Scientist: The target is a phosphodiester glycosidase domain-containing protein from Catenulisporales.

Target sequence: MTNTGTGWRLSDADDAGVGYDGEQARRLIGSRFAWATAETWFAADDGRRLGVVTNGARAMVILVNGDDDPGEHLAAFGAEGESCGYILANGQSDTYADRDTVPLDTAGRAVAHLIDHGTWPDDVGVIADRGDPT

Starting nanobody, numbered sequentially: QVQLQESGGGLVQAGGSLRLSCAASGTISNIKRMGWYRQAPGKEREFVAAIILGGYETYADSVKGRFTISRDNAKNTVYLQMNSLKPEDTAVYYCAVNTRFSGGGGEYDYWGQGTQVTVSS

Predicted structure:
Amino acid sequence: MTNTGTGWRLSDADDAGVGYDGEQARRLIGSRFAWATAETWFAADDGRRLGVVTNGARAMVILVNGDDDPGEHLAAFGAEGESCGYILANGQSDTYADRDTVPLDTAGRAVAHLIDHGTWPDDVGVIADRGDPT
Amino acid sequence: QVQLQESGGGLVQAGGSLRLSCAASGTISNIKRMGWYRQAPGKEREFVAAIILGGYETYADSVKGRFTISRDNAKNTVYLQMNSLKPEDTAVYYCAVNTRFSGGGGEYDYWGQGTQVTVSS
């Protein structure tokens, strides 16, 4: 009961307070590429921030847990090469290694799972951007 | 690969304003996180503000409402507008960037040399 309310809100729109469930977020992310701005941010009540930028085929997905947290991102372990066309909110076009992004359908599913359940799906790679000691 | 140059520091009276700039050179189209940190004598370096990708800004509690981070793609520059400055803001301010996300072993960070900000009472 207590976790069925919206804990996540769109933070990059004029109507910042509109709650999103996982399916709504998935649909929004899937529709963004048609615009020059393909970057989407959600804010959770607990201070987490979730950012997604897509090039129409793949997405960079970032979860930030605090102000000075480099965060973590979804990964496609084993993917090689890079893809371009990620248009940021400020109009900048980025290129990312495919290892550091996931297919867009995967991004939508993972984001929906995070929003609805508080965790990433078990079958999606995650890289902590702070790194671990060896 | 990326070189950072801070500017805009100086001496200012309490209540005044300064605008810091950090010009990045090299391969900057892939900069995902740009930030400002500061270090006062005898203290640890602390977070001030960051911008992630193009649309997410975050601030330390001590500077919220007074400082604003922004980014100018055409000039490859990030700015820190500091208003309502207090003597406690006195520090060397450092620009830092993360040019790619890393896994398995570390982060890639680049730091500038720092610019002194001194706020007199």

Both the structures and the binding outcomes here come from prediction rather than measurement.

The first step is Y56L in CDR2, where the binder's Tyr56 rests against target Trp41 and Arg49. Is the variant predicted to bind more strongly?

Colleague: Yes, it appears to, and Y56L is kept. Leu56 holds both contacts and reaches target Val64, although hydrogen bonds from binder Arg33 and Thr58 disappear. A smaller hydrophobic side chain may fit this surface more comfortably.

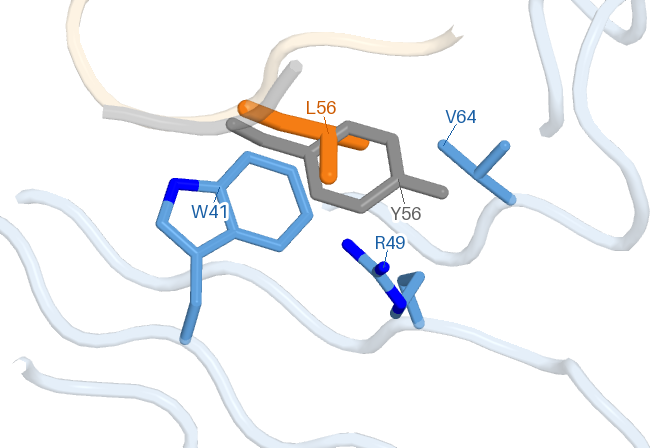
Y56L beside target Trp41, Arg49 and Val64, with the old side chain gray, the new one orange and the target blue. Only one of the repeated predictions is pictured each time, with dashes for its possible hydrogen bonds; the discussion ignores those that don't recur across predictions.

Scientist: Next is G55S/Y59F, also in CDR2. Gly55's backbone hydrogen-bonds to target Glu39, and Tyr59 only grazes target Asp67. Should this bind worse than the best design so far?

Colleague: No, it should bind better, so both carry forward. Ser55 keeps the backbone bond and adds a side-chain bond to Glu39, while Phe59 remains peripheral. A hydroxyl suits that carboxylate, though neither mutation is tested alone.

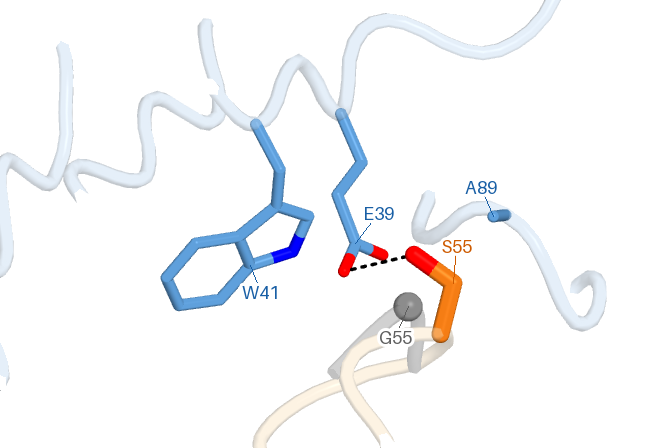
G55S near target Glu39, Trp41 and Ala89.

Scientist: Now L53Y/E57I/D109W. The binder's Leu53 lies against target Trp41, Ile62 and Leu88, while Glu57 and CDR3's Asp109 have no steady partner. Is this a predicted improvement?

Colleague: Yes, and all three stay. The pose shifts, and Tyr53 extends the packing to target Met60. Trp109 covers target Gly131, Asp132 and Pro133, hydrogen-bonding to Gly131's backbone, while Ile57 stays out of contact. Binder Arg100 gains a salt bridge to target Asp129. Broader aromatic packing could help, as could removing negative charge near an acidic target.

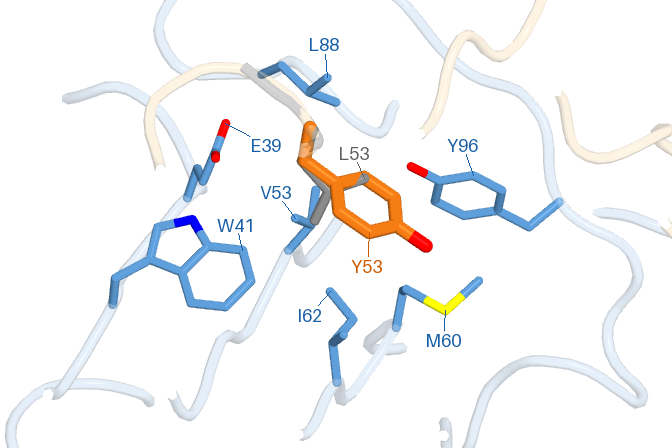
L53Y among target Trp41, Met60, Ile62 and Leu88.

Scientist: In CDR1, I28V shortens a side chain with no lasting target contact. Does that make the binder less effective in the model?

Colleague: No, it looks about equally effective, so Ile28 stays. Val28 makes no steady contact either, which probably explains the indifference.

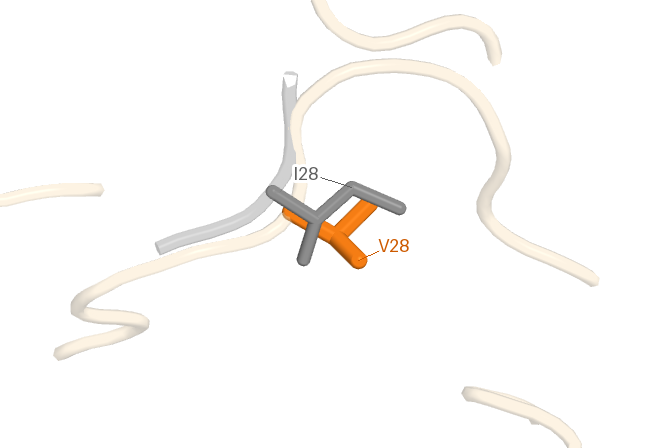
I28V, with no target residue close enough to draw.

Scientist: Then Y53L/F59Y/G104S. Tyr53 occupies that hydrophobic patch, Phe59 brushes target Asp67, and CDR3's Gly104 makes a backbone hydrogen bond to target Arg99. Is binding predicted to weaken or strengthen?

Colleague: To weaken, so these are dropped. The pose shifts, Leu53 misses target Met60 and Leu88, and Ser104 loses the Arg99 bond. Tyr59 remains marginal. Either loss could be responsible.

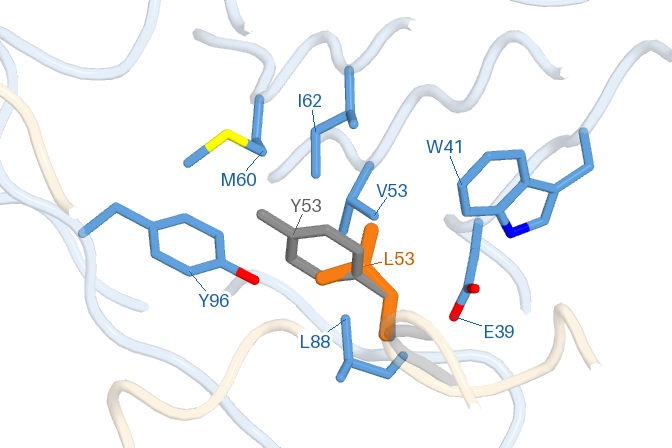
Y53L among target Trp41, Met60, Ile62 and Leu88.

Scientist: Y53K alone replaces the ring lying on target Trp41, Met60, Ile62 and Leu88. Is modelled binding tightened or loosened?

Colleague: Greatly loosened, by the look of it, and Tyr53 stays. No reliable binding arrangement emerges. Lysine probably puts a charge where the patch favors a broad hydrophobic face.

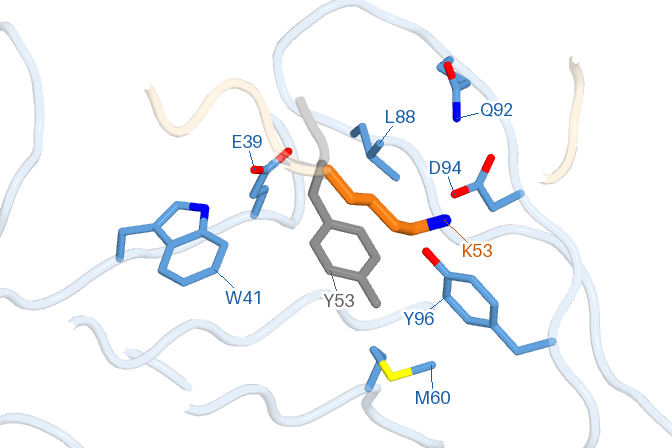
Y53K laid onto the earlier pose, near target Glu39, Trp41, Met60 and Leu88.

Scientist: In CDR3 comes T99I/G103D. Thr99 has no steady target contact, and Gly103 skims target Glu82 and Ala97. Is stronger binding predicted?

Colleague: Yes, and both are kept. Neither new side chain engages the target more than before, but binder Ser102 gains a backbone-to-backbone hydrogen bond with target Ala97. The loop may settle into a better shape; the mutated residues' own contacts don't explain the gain.

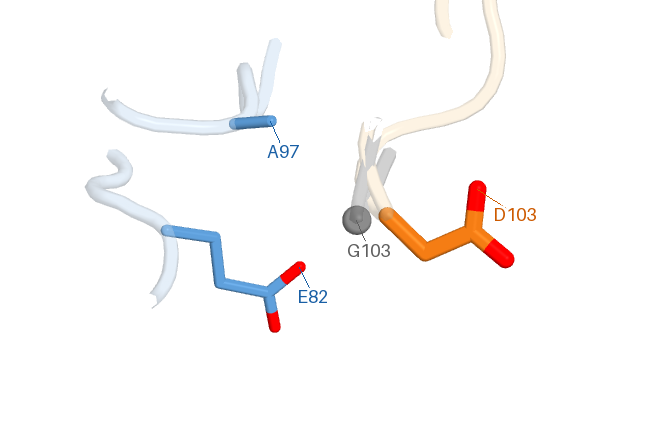
G103D near target Glu82 and Ala97.

Scientist: What about L56F/R100M? Leu56 sits on target Trp41 and Arg49, and CDR3's Arg100 forms salt bridges with target Asp100 and Asp129. Should this bind worse?

Colleague: Yes, it is predicted to be worse than the best design so far. Phe56 keeps its partners and adds target Val64. Met100 leans on target Met60 and Asp100 but cannot form salt bridges. Lost charge pairing is a plausible cost, though the phenylalanine may contribute.

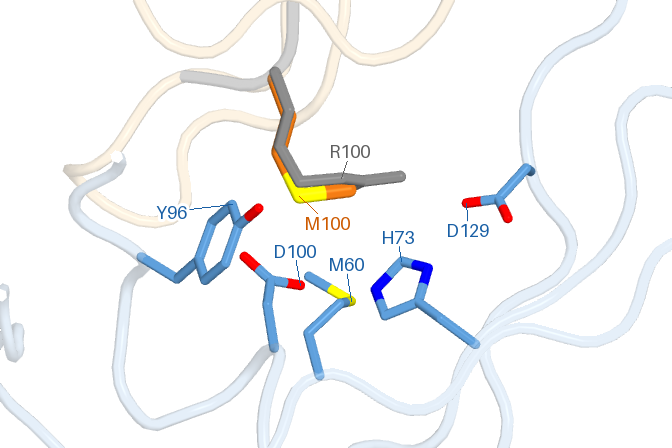
R100M near target Met60, Asp100 and Asp129.

Scientist: Next, G54N/L56Y. Gly54's backbone hydrogen-bonds to target Glu39, and Leu56 meets target Trp41 and Arg49. Is this an improvement in the predictions?

Colleague: No, it's a large step backward. Asn54 contacts target Leu88 and Asn90, and Tyr56 adds target Val64 and a hydrogen bond to Asp67. But binder positions 54 and 55 both lose their backbone bonds to Glu39. The turn may need glycine's small size or flexibility.

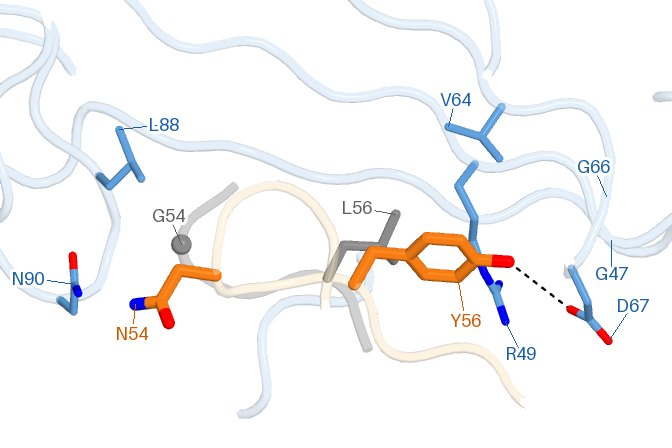
L56Y and G54N near target Arg49, Val64, Asp67, Leu88 and Asn90.

Scientist: Consider T58N/R100K. CDR2's Thr58 touches target Asp67 and hydrogen-bonds to its backbone, while Arg100 bridges target Asp100 and Asp129. Is the binder expected to become less effective?

Colleague: Yes, much less. Asn58 preserves the threonine's contacts, but Lys100 hardly reaches Asp100, and binder Ser102 loses its bond to target Ala97. Arginine's broad charged tip may span the aspartates in a way lysine cannot.

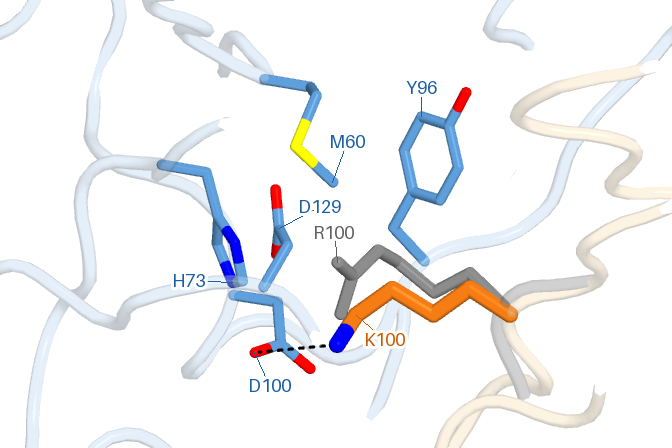
R100K near target Tyr96, Asp100 and Asp129.

Scientist: Now Y53L/L56I/G104T. Tyr53 covers the hydrophobic patch, Leu56 meets target Trp41 and Arg49, and Gly104 grazes target Ala97, Arg99 and Asp100. Does predicted binding weaken or strengthen?

Colleague: It weakens sharply. Ile56 keeps its partners, Thr104 has no steady contact, and Leu53 again misses target Met60 and Leu88. Binder Lys64 also loses its salt bridge to target Asp67. Thinner packing fits the earlier leucine result, but position 104 changes both times.

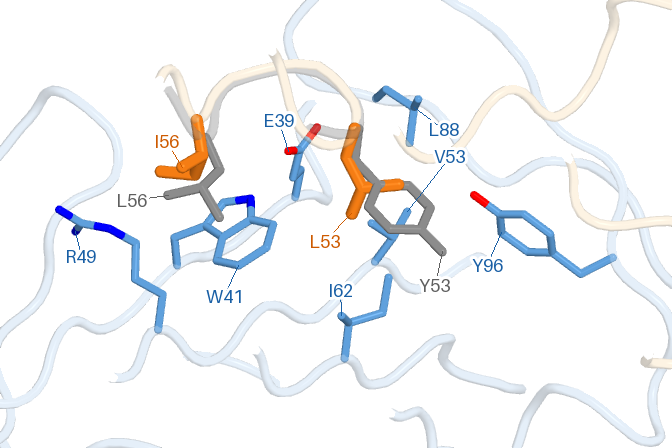
Y53L and L56I near target Trp41, Arg49, Ile62 and Leu88.

Scientist: In N30F/I52V, CDR1's Asn30 starts out hydrogen-bonded to target Asp94 and the backbone of Thr95, and CDR2's Ile52 rests on target Trp41. Is modelled binding tightened or loosened?

Colleague: Considerably loosened, it seems. Val52 still touches Trp41. Phe30 lies against target Asp94 and Tyr96 without those hydrogen bonds, and binder Ile31 loses its backbone bond to target Gln92. This target strand probably favors polar pairing over bulk.

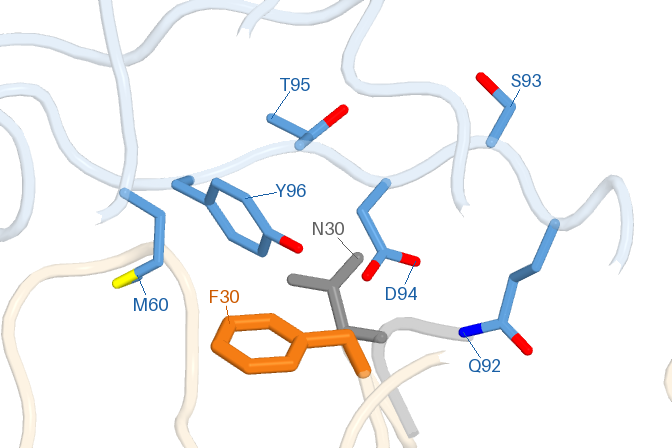
N30F beside target Gln92, Asp94, Thr95 and Tyr96.

Scientist: G54K alone changes the binder glycine whose backbone bonds to target Glu39. Is it predicted to bind more strongly?

Colleague: No, far more weakly, with no dependable pose. Lysine might seem a natural partner for glutamate, but, as with asparagine, the turn may not accommodate the side chain.

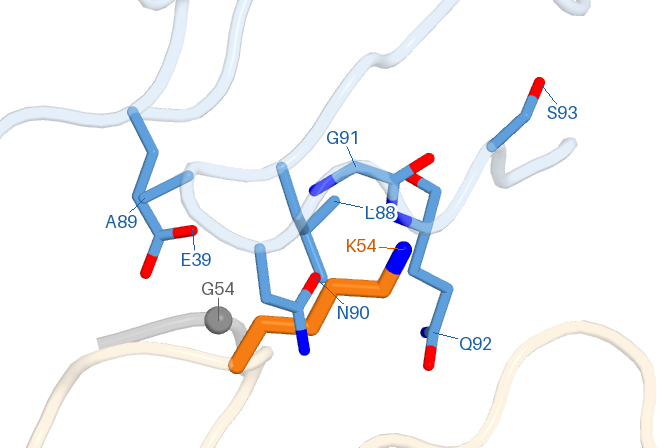
G54K laid onto the earlier pose, near target Glu39, Leu88 and Asn90.

Scientist: Then Y53R/S55Y/L56I. Tyr53 fills the hydrophobic patch, Ser55 hydrogen-bonds to target Glu39, and Leu56 contacts target Trp41 and Arg49. Should this bind worse?

Colleague: Yes, it should bind far worse, and the model finds no convincing complex. A charge in the patch and a bulky ring beside Glu39 could each disrupt CDR2, but their effects can't be separated.

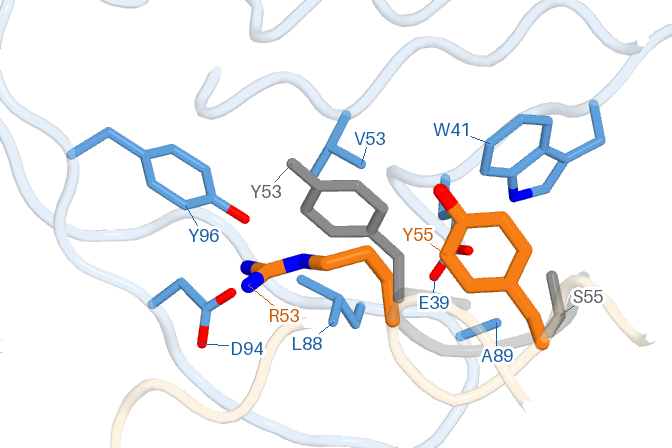
Y53R and S55Y laid onto the earlier pose, near target Glu39, Trp41 and Leu88.

Scientist: Next is L56Y/R100K, replacing the leucine on target Trp41 and Arg49 and the arginine between target Asp100 and Asp129. Is that a predicted improvement?

Colleague: No, it's a step backward. Tyr56 adds target Val64, while Lys100 pairs with Asp100 but misses Asp129. This fits a preference for leucine and arginine here. It also suggests that touching Val64 doesn't explain the first step's gain.

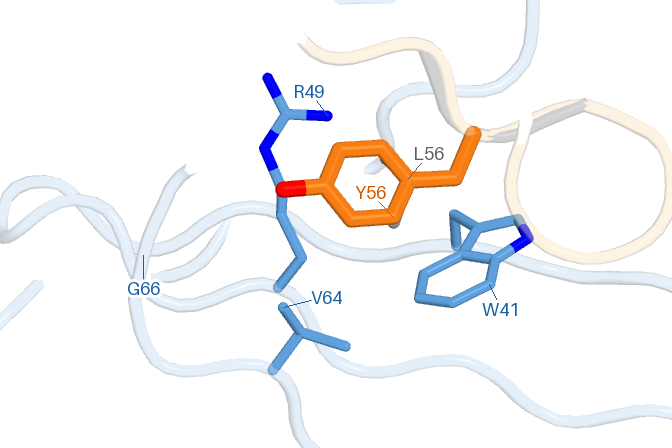
L56Y beside target Trp41, Arg49 and Val64.

Scientist: Take K32H/S55T/S102L. CDR1's Lys32 forms a salt bridge with target Asp129 and bonds to Pro70's backbone. Ser55 bonds to target Glu39, and Ser102 to target Glu82 and Ala97. Does the modelled binder become less effective?

Colleague: Yes, drastically, and no trustworthy pose remains. Histidine is mostly uncharged, threonine adds a branch, and leucine lacks a hydroxyl, so several polar contacts may fail together.

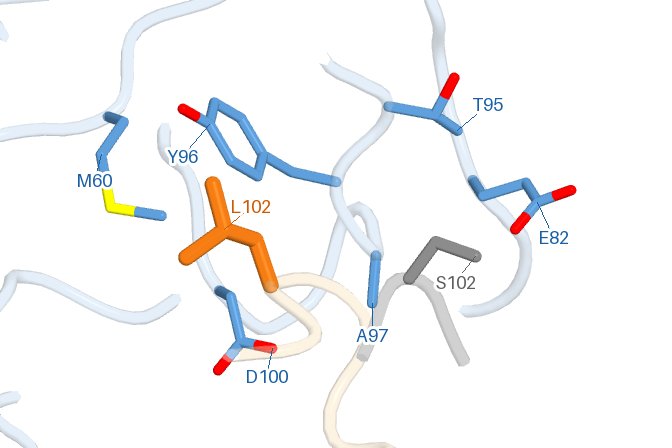
S102L laid onto the earlier pose, near target Glu82, Thr95 and Ala97.

Scientist: Now N30S/L56I/W109D. Asn30 bonds to target Asp94 and Thr95, Leu56 meets target Trp41 and Arg49, and Trp109 covers target Gly131 through Pro133. Is binding expected to weaken or strengthen?

Colleague: To weaken greatly, with the binder in a different pose. Ser30 and Asp109 have no steady partners, and Ile56 moves to target Met60, Ile62, His73, Tyr96 and Asp100. Losing anchors in both CDR1 and CDR3 may let the binder reorient.

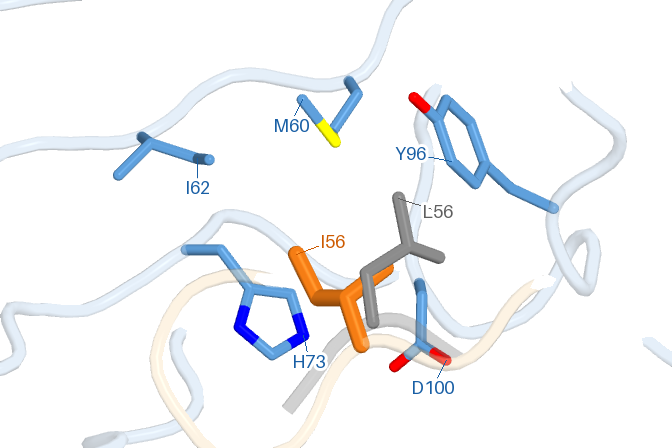
L56I with the old binder laid onto the new pose, near target Met60, Ile62, His73, Tyr96 and Asp100.

Scientist: Which design comes out best overall?

Colleague: The one carrying L53Y/G55S/Y56L/E57I/Y59F/T99I/G103D/D109W. It is predicted to bind far better than the start, with a confidently modelled interface.

Its sequence is: QVQLQESGGGLVQAGGSLRLSCAASGTISNIKRMGWYRQAPGKEREFVAAIIYGSLITFADSVKGRFTISRDNAKNTVYLQMNSLKPEDTAVYYCAVNIRFSDGGGEYWYWGQGTQVTVSS

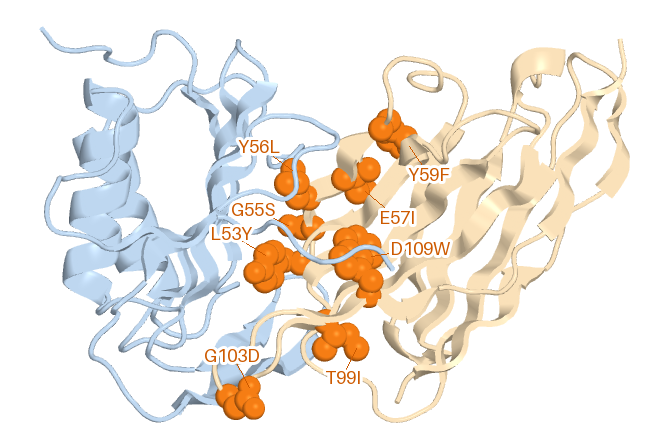
The whole final complex, with the target pale blue, the binder pale orange and side chains that differ from the start as orange spheres.

Scientist: What does this target want from a binder?

Colleague: The predictions favor hydrophobic CDR2 packing surrounded by polar contacts. Binder Tyr53 covers target Trp41, Met60, Ile62 and Leu88, supported by Ile52 and Leu56 on Trp41. Between them, small residues, Gly54 and Ser55, hold target Glu39.

In CDR1 and CDR3, they favor Arg100 and Lys32 facing the target's aspartates, small polar Asn30 and Ser102 along target Asp94 to Ala97, and aromatic Trp109 over target Gly131 to Pro133.

They disfavor positive charge at binder position 53 and replacing Gly54, and lysine at either position is enough by itself to undo the predicted pose. With less certainty, since those mutations come in combinations, they also argue against rings at 56, replacing Arg100, and trading the hydrogen bonds of Asn30, Ser55 or Ser102 for bulk.